Editing a minibinder against an Acidipropionibacterium DUF3168 protein

The target is a DUF3168 domain-containing protein from Acidipropionibacterium.

Target sequence: MSCDISTLLIHVLPGMVGCPVDTEIPDTRPEGRFLRIVDAGGPGIRDWVLDQVQVTWEASSTISAADADELALHVRDVFSKLSGTQQDGQWICDVTCTRPRWFPDENRIPRYAGSATILMQNI

Starting binder: NKALKALALNTMMNATPGMRKELGKNPSQKEIDDLVDKVMKKIYDLFEKILKGVDEKDKKDVRKFLKEMEKIARRVLAKLQNQ

Computed backbone of the complex, before any changes:
Amino acid sequence: MSCDISTLLIHVLPGMVGCPVDTEIPDTRPEGRFLRIVDAGGPGIRDWVLDQVQVTWEASSTISAADADELALHVRDVFSKLSGTQQDGQWICDVTCTRPRWFPDENRIPRYAGSATILMQNI
Amino acid sequence: NKALKALALNTMMNATPGMRKELGKNPSQKEIDDLVDKVMKKIYDLFEKILKGVDEKDKKDVRKFLKEMEKIARRVLAKLQNQ
């Protein structure tokens, strides 16, 4: 697969987390839950066949801080469950997530943030 | 060496779903270790045959990579313990 991690996650995550997922917040902010994904680089290719990628994510909800927190815990669970699975023909070998933290939006939309380290097949 | 590591990665990752299914929910650490040891013995035996005729330096490199993939598999299976 020649796509970057952001493209893969935007394709795979919405069905698993149950809300819109994108790298940018749309001009018309979605009502309810939203998950933003940001490629944060990482150490890169290892042993020719592995790629270690760092991703940060931001789970927000227009409903309440409690709803954003619930989404963040769900996102962490979803990332963990990607470990040892094949997505779009590419192995996701392991995923490790940080504990989510309160990360308020400039516009005061409830939001929690975390990060994931993804070890994936380099094709 | 890239081809050998690609084979090692695919061999290990293809074995992981079956191990996960066999272990089910909340396996003990002993159950995980016993199953991984059993599967890895077969994989190491297979790779010793594949590595015949390969330079000793490259064999050592591939064996090291297999050991790293084993650690990854154990970490993935350990996640069943938190469900």

Every structure and binding outcome here is a computed prediction, with nothing measured at the bench.

Q: In the starting binder, Met13 rests against target Gly84, Trp91 and Cys93, while Glu68 sits near the similarly charged target Asp47. What do p.Met13Glu and p.Glu68Arg do to predicted binding strength?

A: Predicted binding strength decreases sharply, so the starting design remains the current lead. The mutant cannot be placed reliably on the target. Burying a charge at position 13 probably costs more than any relief of the repulsion at 68.

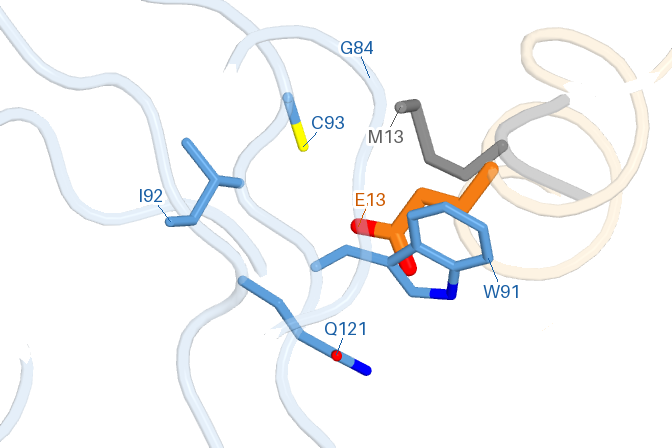
The p.Met13Glu edit overlaid on the earlier pose near target Gly84, Trp91 and Cys93, with the old side chain gray, the new one orange and target residues blue. Only one of the repeated predictions is pictured each time, with dashes for its possible hydrogen bonds; the text goes by what most predictions agree on, which may be fewer bonds.

Q: Binder Leu9 nestles against target Val49, Leu50 and Gln121, and binder Val76 against target Ser83 and Asp94. How does predicted affinity change with p.Leu9Pro and p.Val76Ile?

A: Predicted affinity falls steeply, and no dependable complex emerges. Proline lacks a backbone amide hydrogen and probably distorts the binder's first helix, though the larger residue at 76 may contribute.

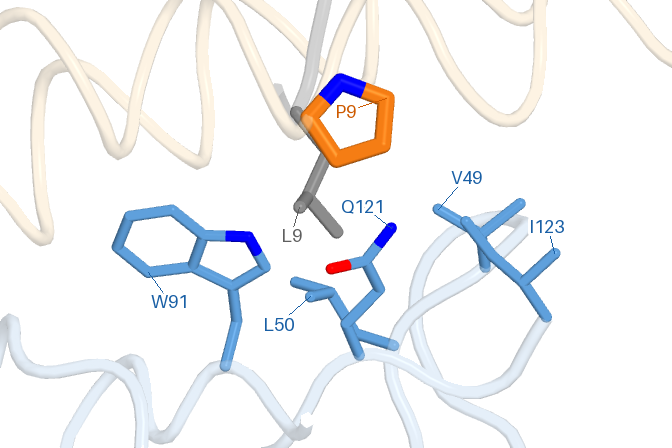
The p.Leu9Pro edit beside target Val49, Leu50 and Gln121.

Q: Binder Asn1 grazes target Trp48, Met69 grazes target Leu50, and Arg75 forms a salt bridge with target Asp94. Is the predicted effect of p.Asn1Trp, p.Met69Leu and p.Arg75Val on affinity positive, negative or null?

A: Strongly negative, with the binder's placement left uncertain. Valine cannot pair with an acid, so the missing salt bridge is a plausible cause, although the other edits are not cleared.

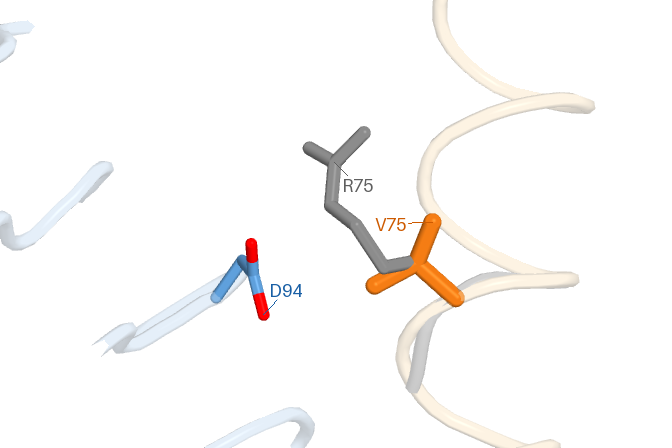
The p.Arg75Val edit opposite target Asp94.

Q: Binder Leu9 contacts target Val49, Leu50 and Gln121, Pro17 leans on target Trp91, and Gln83 brushes target Lys81. How do p.Leu9Ile, p.Pro17Tyr and p.Gln83Arg affect modelled binding strength?

A: Modelled binding strength decreases. Ile9 keeps target Val49 and Leu50 but loses Gln121, Tyr17 still meets target Trp91, and Arg83 finds no lasting partner. Binder Lys79 also stops packing against target Ser83. Isoleucine branches closer to the backbone than leucine, which may fit this patch less well.

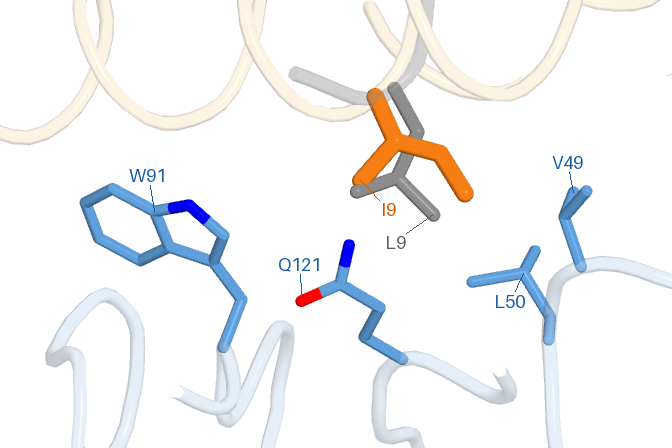
The p.Leu9Ile edit among target Val49, Leu50, Trp91 and Gln121.

Q: Binder Lys2 lies against target Trp48, Pro17 against target Trp91, and Phe65 across target Asp47, Val49 and Leu50. What happens to predicted affinity with p.Lys2Asp, p.Pro17Tyr and p.Phe65Tyr?

A: It falls a long way. Asp2 and Tyr17 keep their tryptophan neighbours, but Tyr65 retains only target Leu50. Binder Arg20 gains packing against target Gly84, while Lys5 loses its salt bridge to target Asp47. The added hydroxyl at 65 may unsettle this end of the interface.

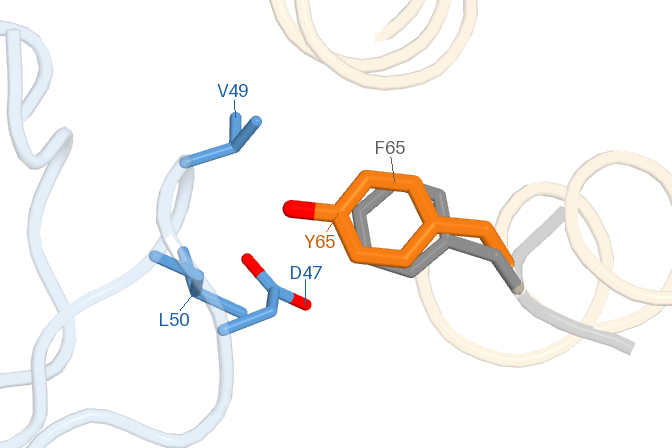
The p.Phe65Tyr edit with target Asp47, Val49 and Leu50.

Q: Binder Leu9 sits against target Val49, Leu50 and Gln121, and Ile72 against target Cys93 and Leu119. Do p.Leu9Asp and p.Ile72Leu have a positive, negative or null effect on computed affinity?

A: Heavily negative, and the mutant has no convincing bound arrangement. Aspartate at 9 is the likelier cause, since a greasy surface offers a charge little in exchange for the water it sheds.

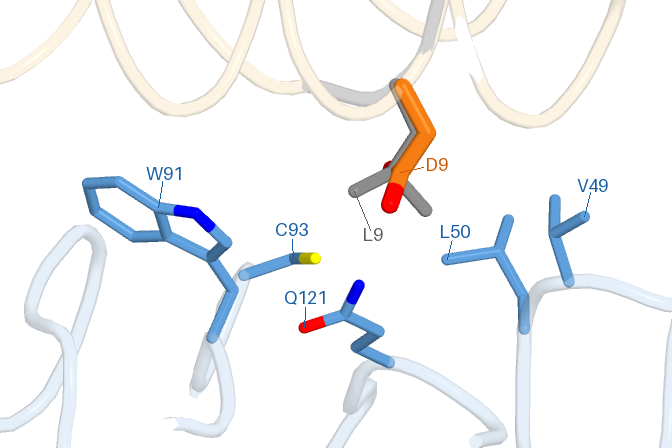
The p.Leu9Asp edit overlaid on the earlier pose, near target Val49, Leu50 and Gln121.

Q: Binder Lys2 touches target Trp48, Lys5 runs along target Trp48 and Val49 and pairs with Asp47, and binder Val76 meets target Ser83 and Asp94. What is the impact of p.Lys2Trp, p.Lys5Asn and p.Val76Tyr on expected binding strength?

A: Expected binding strength decreases greatly. With no trustworthy complex, there are no contacts to single out an edit. A large ring may crowd the space that valine occupied at 76.

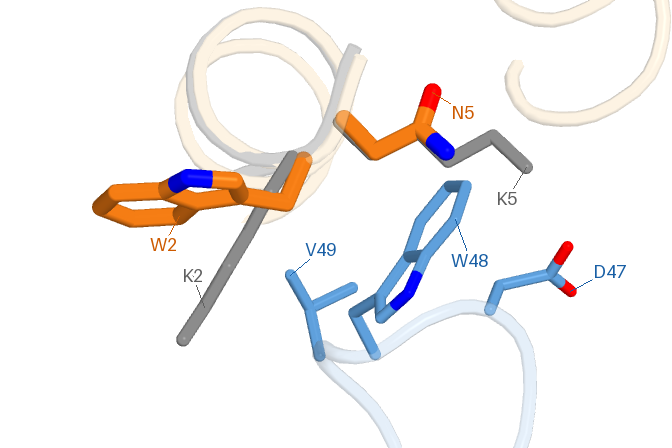
The p.Lys5Asn and p.Lys2Trp edits overlaid on the earlier pose, by target Asp47, Trp48 and Val49.

Q: Binder Leu9 covers target Val49, Leu50 and Gln121, and Ile72 covers target Cys93 and Leu119. Binder Lys79 pairs with target Asp94 and hydrogen bonds to target Ser83 and the Val95 backbone. How does predicted affinity respond to p.Leu9Val, p.Ile72Trp and p.Lys79Tyr?

A: It falls drastically, and the binder finds no clear seat. Tyrosine is unlikely to reproduce lysine's charged network, and resizing the hydrophobic residues could add to the damage.

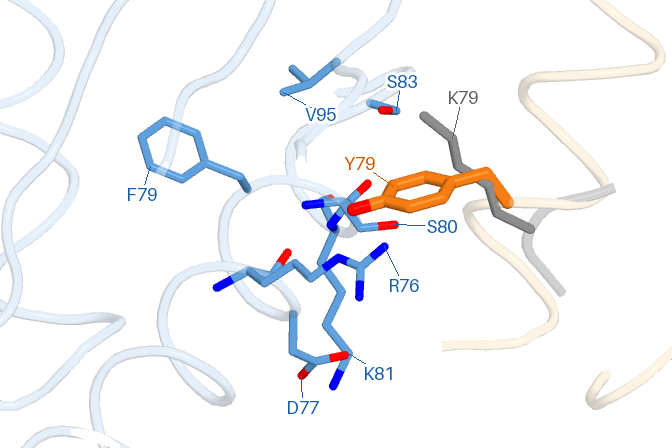
The p.Lys79Tyr edit overlaid on the earlier pose, near target Ser80, Ser83 and Val95.

Q: Binder Lys5 bridges to target Asp47 and lies along target Trp48 and Val49, while Thr16 skims target Gly84. Are p.Lys5Arg and p.Thr16Ala together positive, negative or null for predicted affinity?

A: Very negative, despite how mild the edits look. No reliable binding mode remains to explain why. Arginine preserves the charge, so its broader tip or the loss of threonine may be responsible.

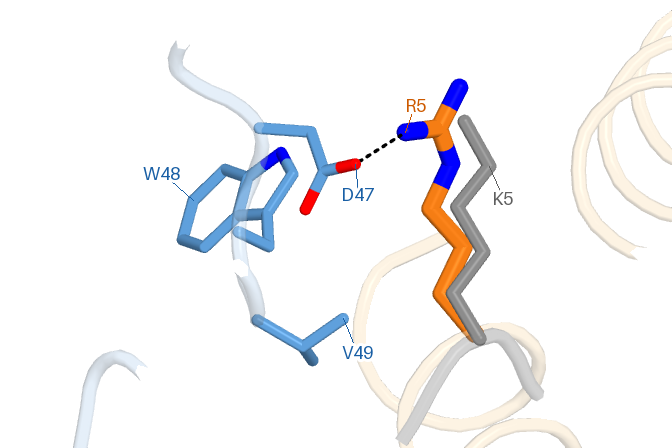
The p.Lys5Arg edit beside target Asp47, Trp48 and Val49.

Q: Binder Lys2 contacts target Trp48, Asp61 sits near a fellow acid, target Asp47, and Val76 contacts target Ser83 and Asp94. What do p.Lys2Leu, p.Asp61His and p.Val76Ser do to modelled binding strength?

A: It decreases severely, and the docking becomes uncertain. Removing a possible repulsion at 61 is not enough to carry this mutant. Serine may be too small and polar to replace valine's packing.

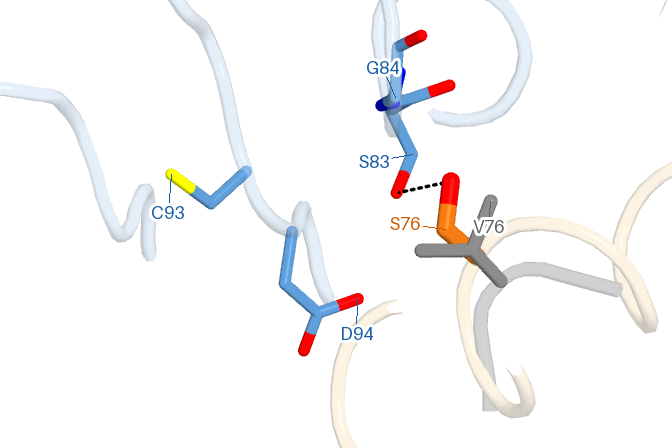
The p.Val76Ser edit near target Ser83 and Asp94.

Q: Binder Lys5 has its salt bridge to target Asp47 and its packing along target Trp48 and Val49, while Asp55, in a binder loop, has no regular target partner. How does predicted affinity change with p.Lys5Asn and p.Asp55Ser?

A: Predicted affinity rises, and this mutant becomes the current lead. Asn5 trades the salt bridge for a hydrogen bond to the backbone of target Asp47, keeping Trp48 and Val49. Ser55 stays out of contact. Binder Leu9 gains target Cys93, and binder Asp61 no longer sits close to target Asp47. A shorter residue at 5 may let the helices settle better. The earlier mutant containing Asn5 therefore probably suffered from its accompanying edits.

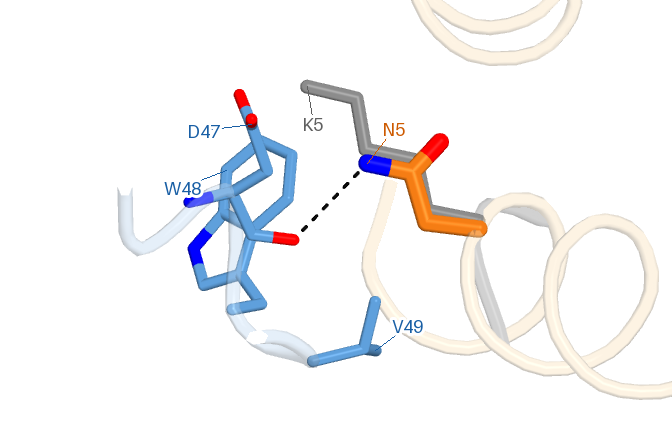
The p.Lys5Asn edit beside target Asp47, Trp48 and Val49.

Q: In the current lead, Lys2 rests on target Trp48 and Arg20 hydrogen bonds to the backbone of target Ser83. Is the computed effect of p.Lys2Val and p.Arg20Tyr on affinity positive, negative or null?

A: Sharply negative, with no well-defined complex. A stiff tyrosine may be unable to reach the target backbone as a flexible arginine does, though the edit at 2 could also matter.

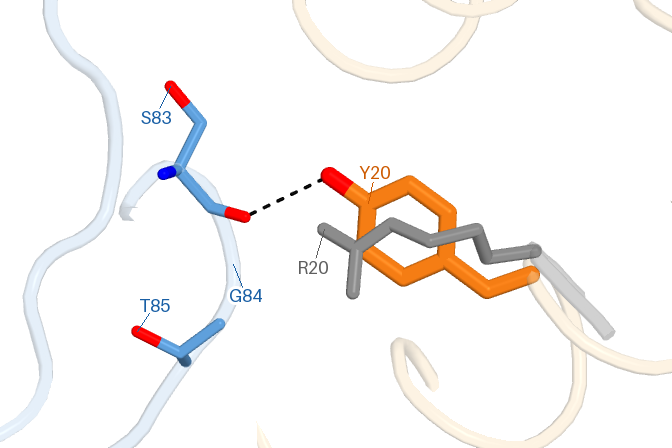
The p.Arg20Tyr edit by target Ser83, Gly84 and Thr85.

Q: Binder Asn10 lightly touches target Trp91 and Gln121, and Phe65 covers target Asp47, Val49 and Leu50. How do p.Asn10Tyr and p.Phe65Val affect predicted binding strength?

A: Predicted binding strength decreases greatly. Tyr10 settles against target Trp91, but Val65 only skims target Asp47 and Val49, and binder Met69 takes up target Leu50. Binder Asn5 loses its backbone hydrogen bond and its contact with target Val49. The new packing apparently cannot make up for the missing phenyl ring.

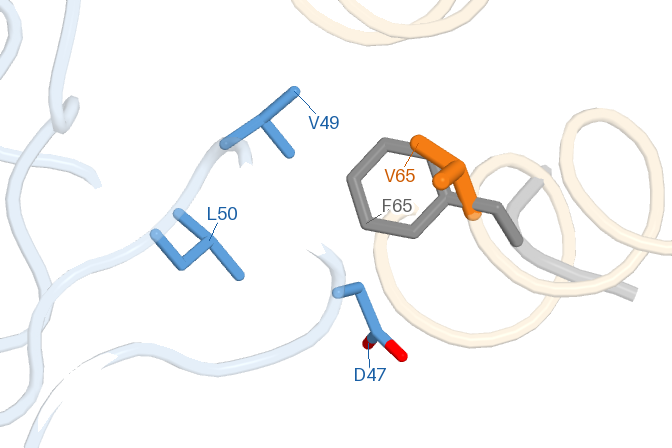
The p.Phe65Val edit with target Asp47, Val49 and Leu50.

Q: Binder Asn5 and Phe65 share the target stretch from Asp47 to Leu50, while binder Lys79 engages target Ser83, Asp94 and Val95. What happens to predicted affinity with p.Asn5Leu, p.Phe65Tyr and p.Lys79Leu?

A: It falls steeply, and the binder cannot be positioned with confidence. Leucine side chains cannot supply the hydrogen bonds made at 5 and 79, a likely cost, and tyrosine at 65 is again a suspect.

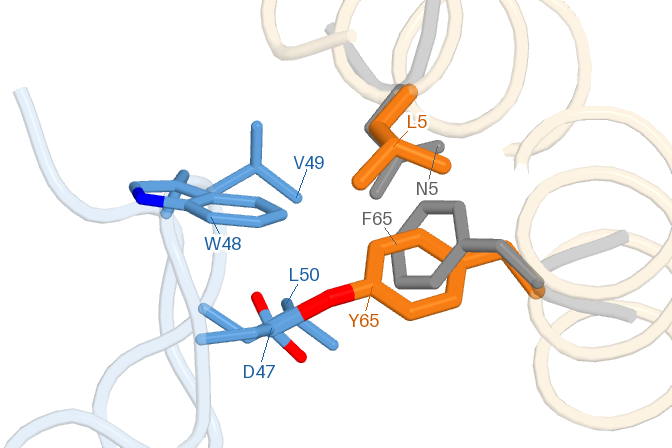
The p.Phe65Tyr and p.Asn5Leu edits around target Asp47, Trp48, Val49 and Leu50.

Q: Binder Pro17 leans on target Trp91, and Glu68 has no consistent target contact in the current lead. Are p.Pro17Met and p.Glu68Lys positive, negative or null for modelled affinity?

A: Positive, and both edits join the current lead. Lys68 forms a salt bridge with target Asp47. Met17 keeps target Trp91, which now also meets binder Asn14 and hydrogen bonds with binder Asn10. Binder Leu9 exchanges target Leu50 for Ile123, while binder Lys2 leaves target Trp48 and binder Asn5 gives up its backbone bond. Complementary charge and a more regular helix without proline could both help, but their shares cannot be separated.

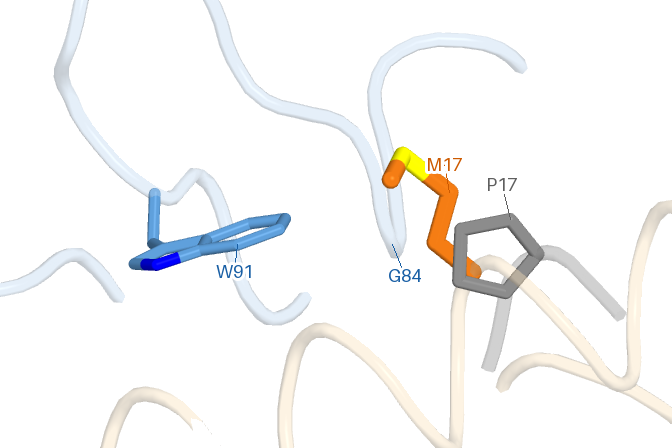
The p.Pro17Met edit near target Gly84 and Trp91.

Q: Binder Asn10 hydrogen bonds to target Trp91, Met13 contacts target Gly84, Trp91 and Cys93, and Phe65 now covers target Trp48, Val49 and Leu50. What is the impact of p.Asn10Met, p.Met13Leu and p.Phe65Gln on expected binding strength?

A: It decreases drastically, leaving no credible bound structure. Losing a hydrogen bond, adding a branch at 13 and replacing a ring with an amide could each hurt.

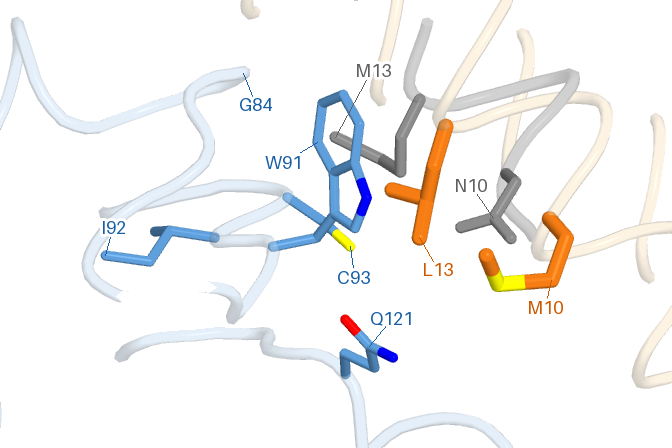
The p.Met13Leu and p.Asn10Met edits near target Gly84, Trp91 and Cys93.

Q: Binder Arg20 hydrogen bonds to the backbone of target Ser83 and rests on target Gly84, while binder Lys2 and Glu22 have no stable target contacts. How does predicted affinity respond to p.Lys2Asp, p.Arg20Lys and p.Glu22Ile?

A: Predicted affinity rises, and all three edits enter the current lead. Lys20 keeps arginine's contacts and adds a hydrogen bond to the backbone of target Lys81. Its compact charged tip may suit these backbone carbonyls. Asp2 and Ile22 remain unengaged, though indirect effects are possible.

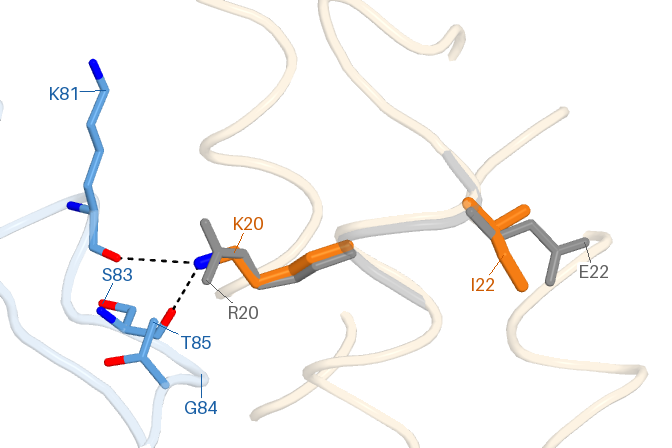
The p.Arg20Lys and p.Glu22Ile edits, with target Lys81, Ser83 and Gly84.

Q: Binder Ala8 grazes target Trp48, Lys68 pairs with target Asp47, and Val76 sits against target Ser83 and Asp94. Is the predicted effect of p.Ala8Leu, p.Lys68Ser and p.Val76Gln on affinity positive, negative or null?

A: Strongly negative. Gln76 hydrogen bonds to target Ser83, Asp94 and the Cys93 backbone, but Ser68 loses the salt bridge and Leu8 still only grazes target Trp48. Binder Leu9, Asn14 and Lys20 let go of target Ile123, Trp91 and Lys81, respectively. New hydrogen bonds largely replace bonds to water, so they probably cannot repay these losses.

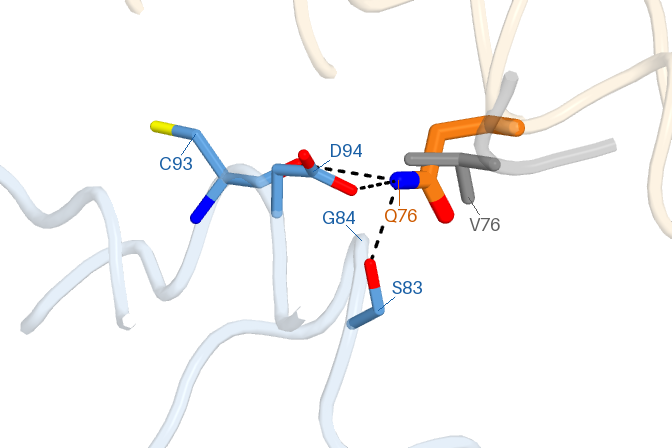
The p.Val76Gln edit among target Ser83, Cys93 and Asp94.

Q: Binder Ala6 brushes target Ile123, and Arg75 forms a salt bridge with target Asp94. What do p.Ala6Leu and p.Arg75Ser do to computed binding strength?

A: Computed binding strength decreases sharply. Ser75 offers target Asp94 only a hydrogen bond, and Leu6 makes merely glancing contacts. Packing shifts elsewhere, with binder Leu9 losing target Ile123, and binder Lys20 releases target Lys81. A neutral hydrogen bond seems a poor substitute for the charge pair, though bulk at 6 may also nudge the helix.

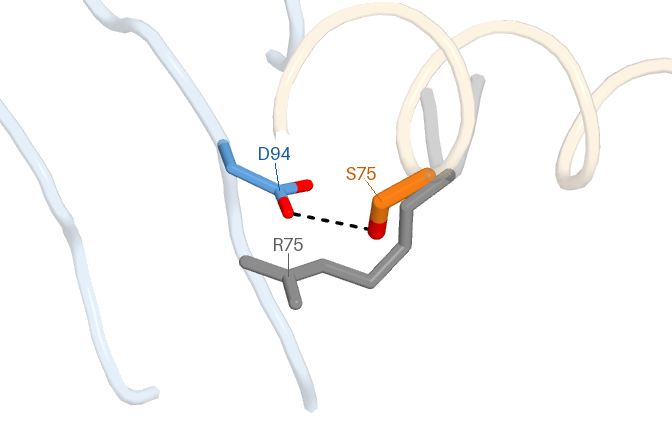
The p.Arg75Ser edit opposite target Asp94.

The best design overall carries p.Lys2Asp, p.Lys5Asn, p.Pro17Met, p.Arg20Lys, p.Glu22Ile, p.Asp55Ser and p.Glu68Lys. It is predicted to bind far better than the start, through a confidently modelled interface.

Final binder: NDALNALALNTMMNATMGMKKILGKNPSQKEIDDLVDKVMKKIYDLFEKILKGVSEKDKKDVRKFLKKMEKIARRVLAKLQNQ

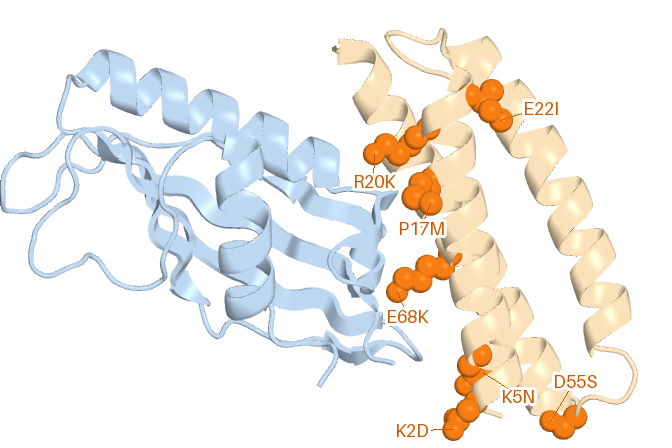
The whole final complex, with the target pale blue, the binder pale orange and side chains that differ from the start as orange spheres.

The predictions favor a binder whose first and third helices present a closely fitted hydrophobic centre. Binder Leu9 meets target Val49, Trp91, Gln121 and Ile123, binder Phe65 covers target Trp48, Val49 and Leu50, and binder Ile72 meets target Leu119. Binder methionines at 13 and 17 and asparagines at 10 and 14 surround target Trp91. A short amide appears to suit binder position 5, and a compact valine position 76.

Around that centre, they favor long, positively charged side chains: binder Lys68 for target Asp47, binder Arg75 and Lys79 for target Asp94, and binder Lys20 for the target backbone at Lys81 and Ser83.

Every mutant combines edits, so the lessons for single positions are inferences. With that limit, the predictions argue against putting acids or proline in the hydrophobic centre, reshaping binder Leu9, Phe65 or Val76, and giving up a positive charge at 20, 68, 75 or 79, even in exchange for new hydrogen bonds.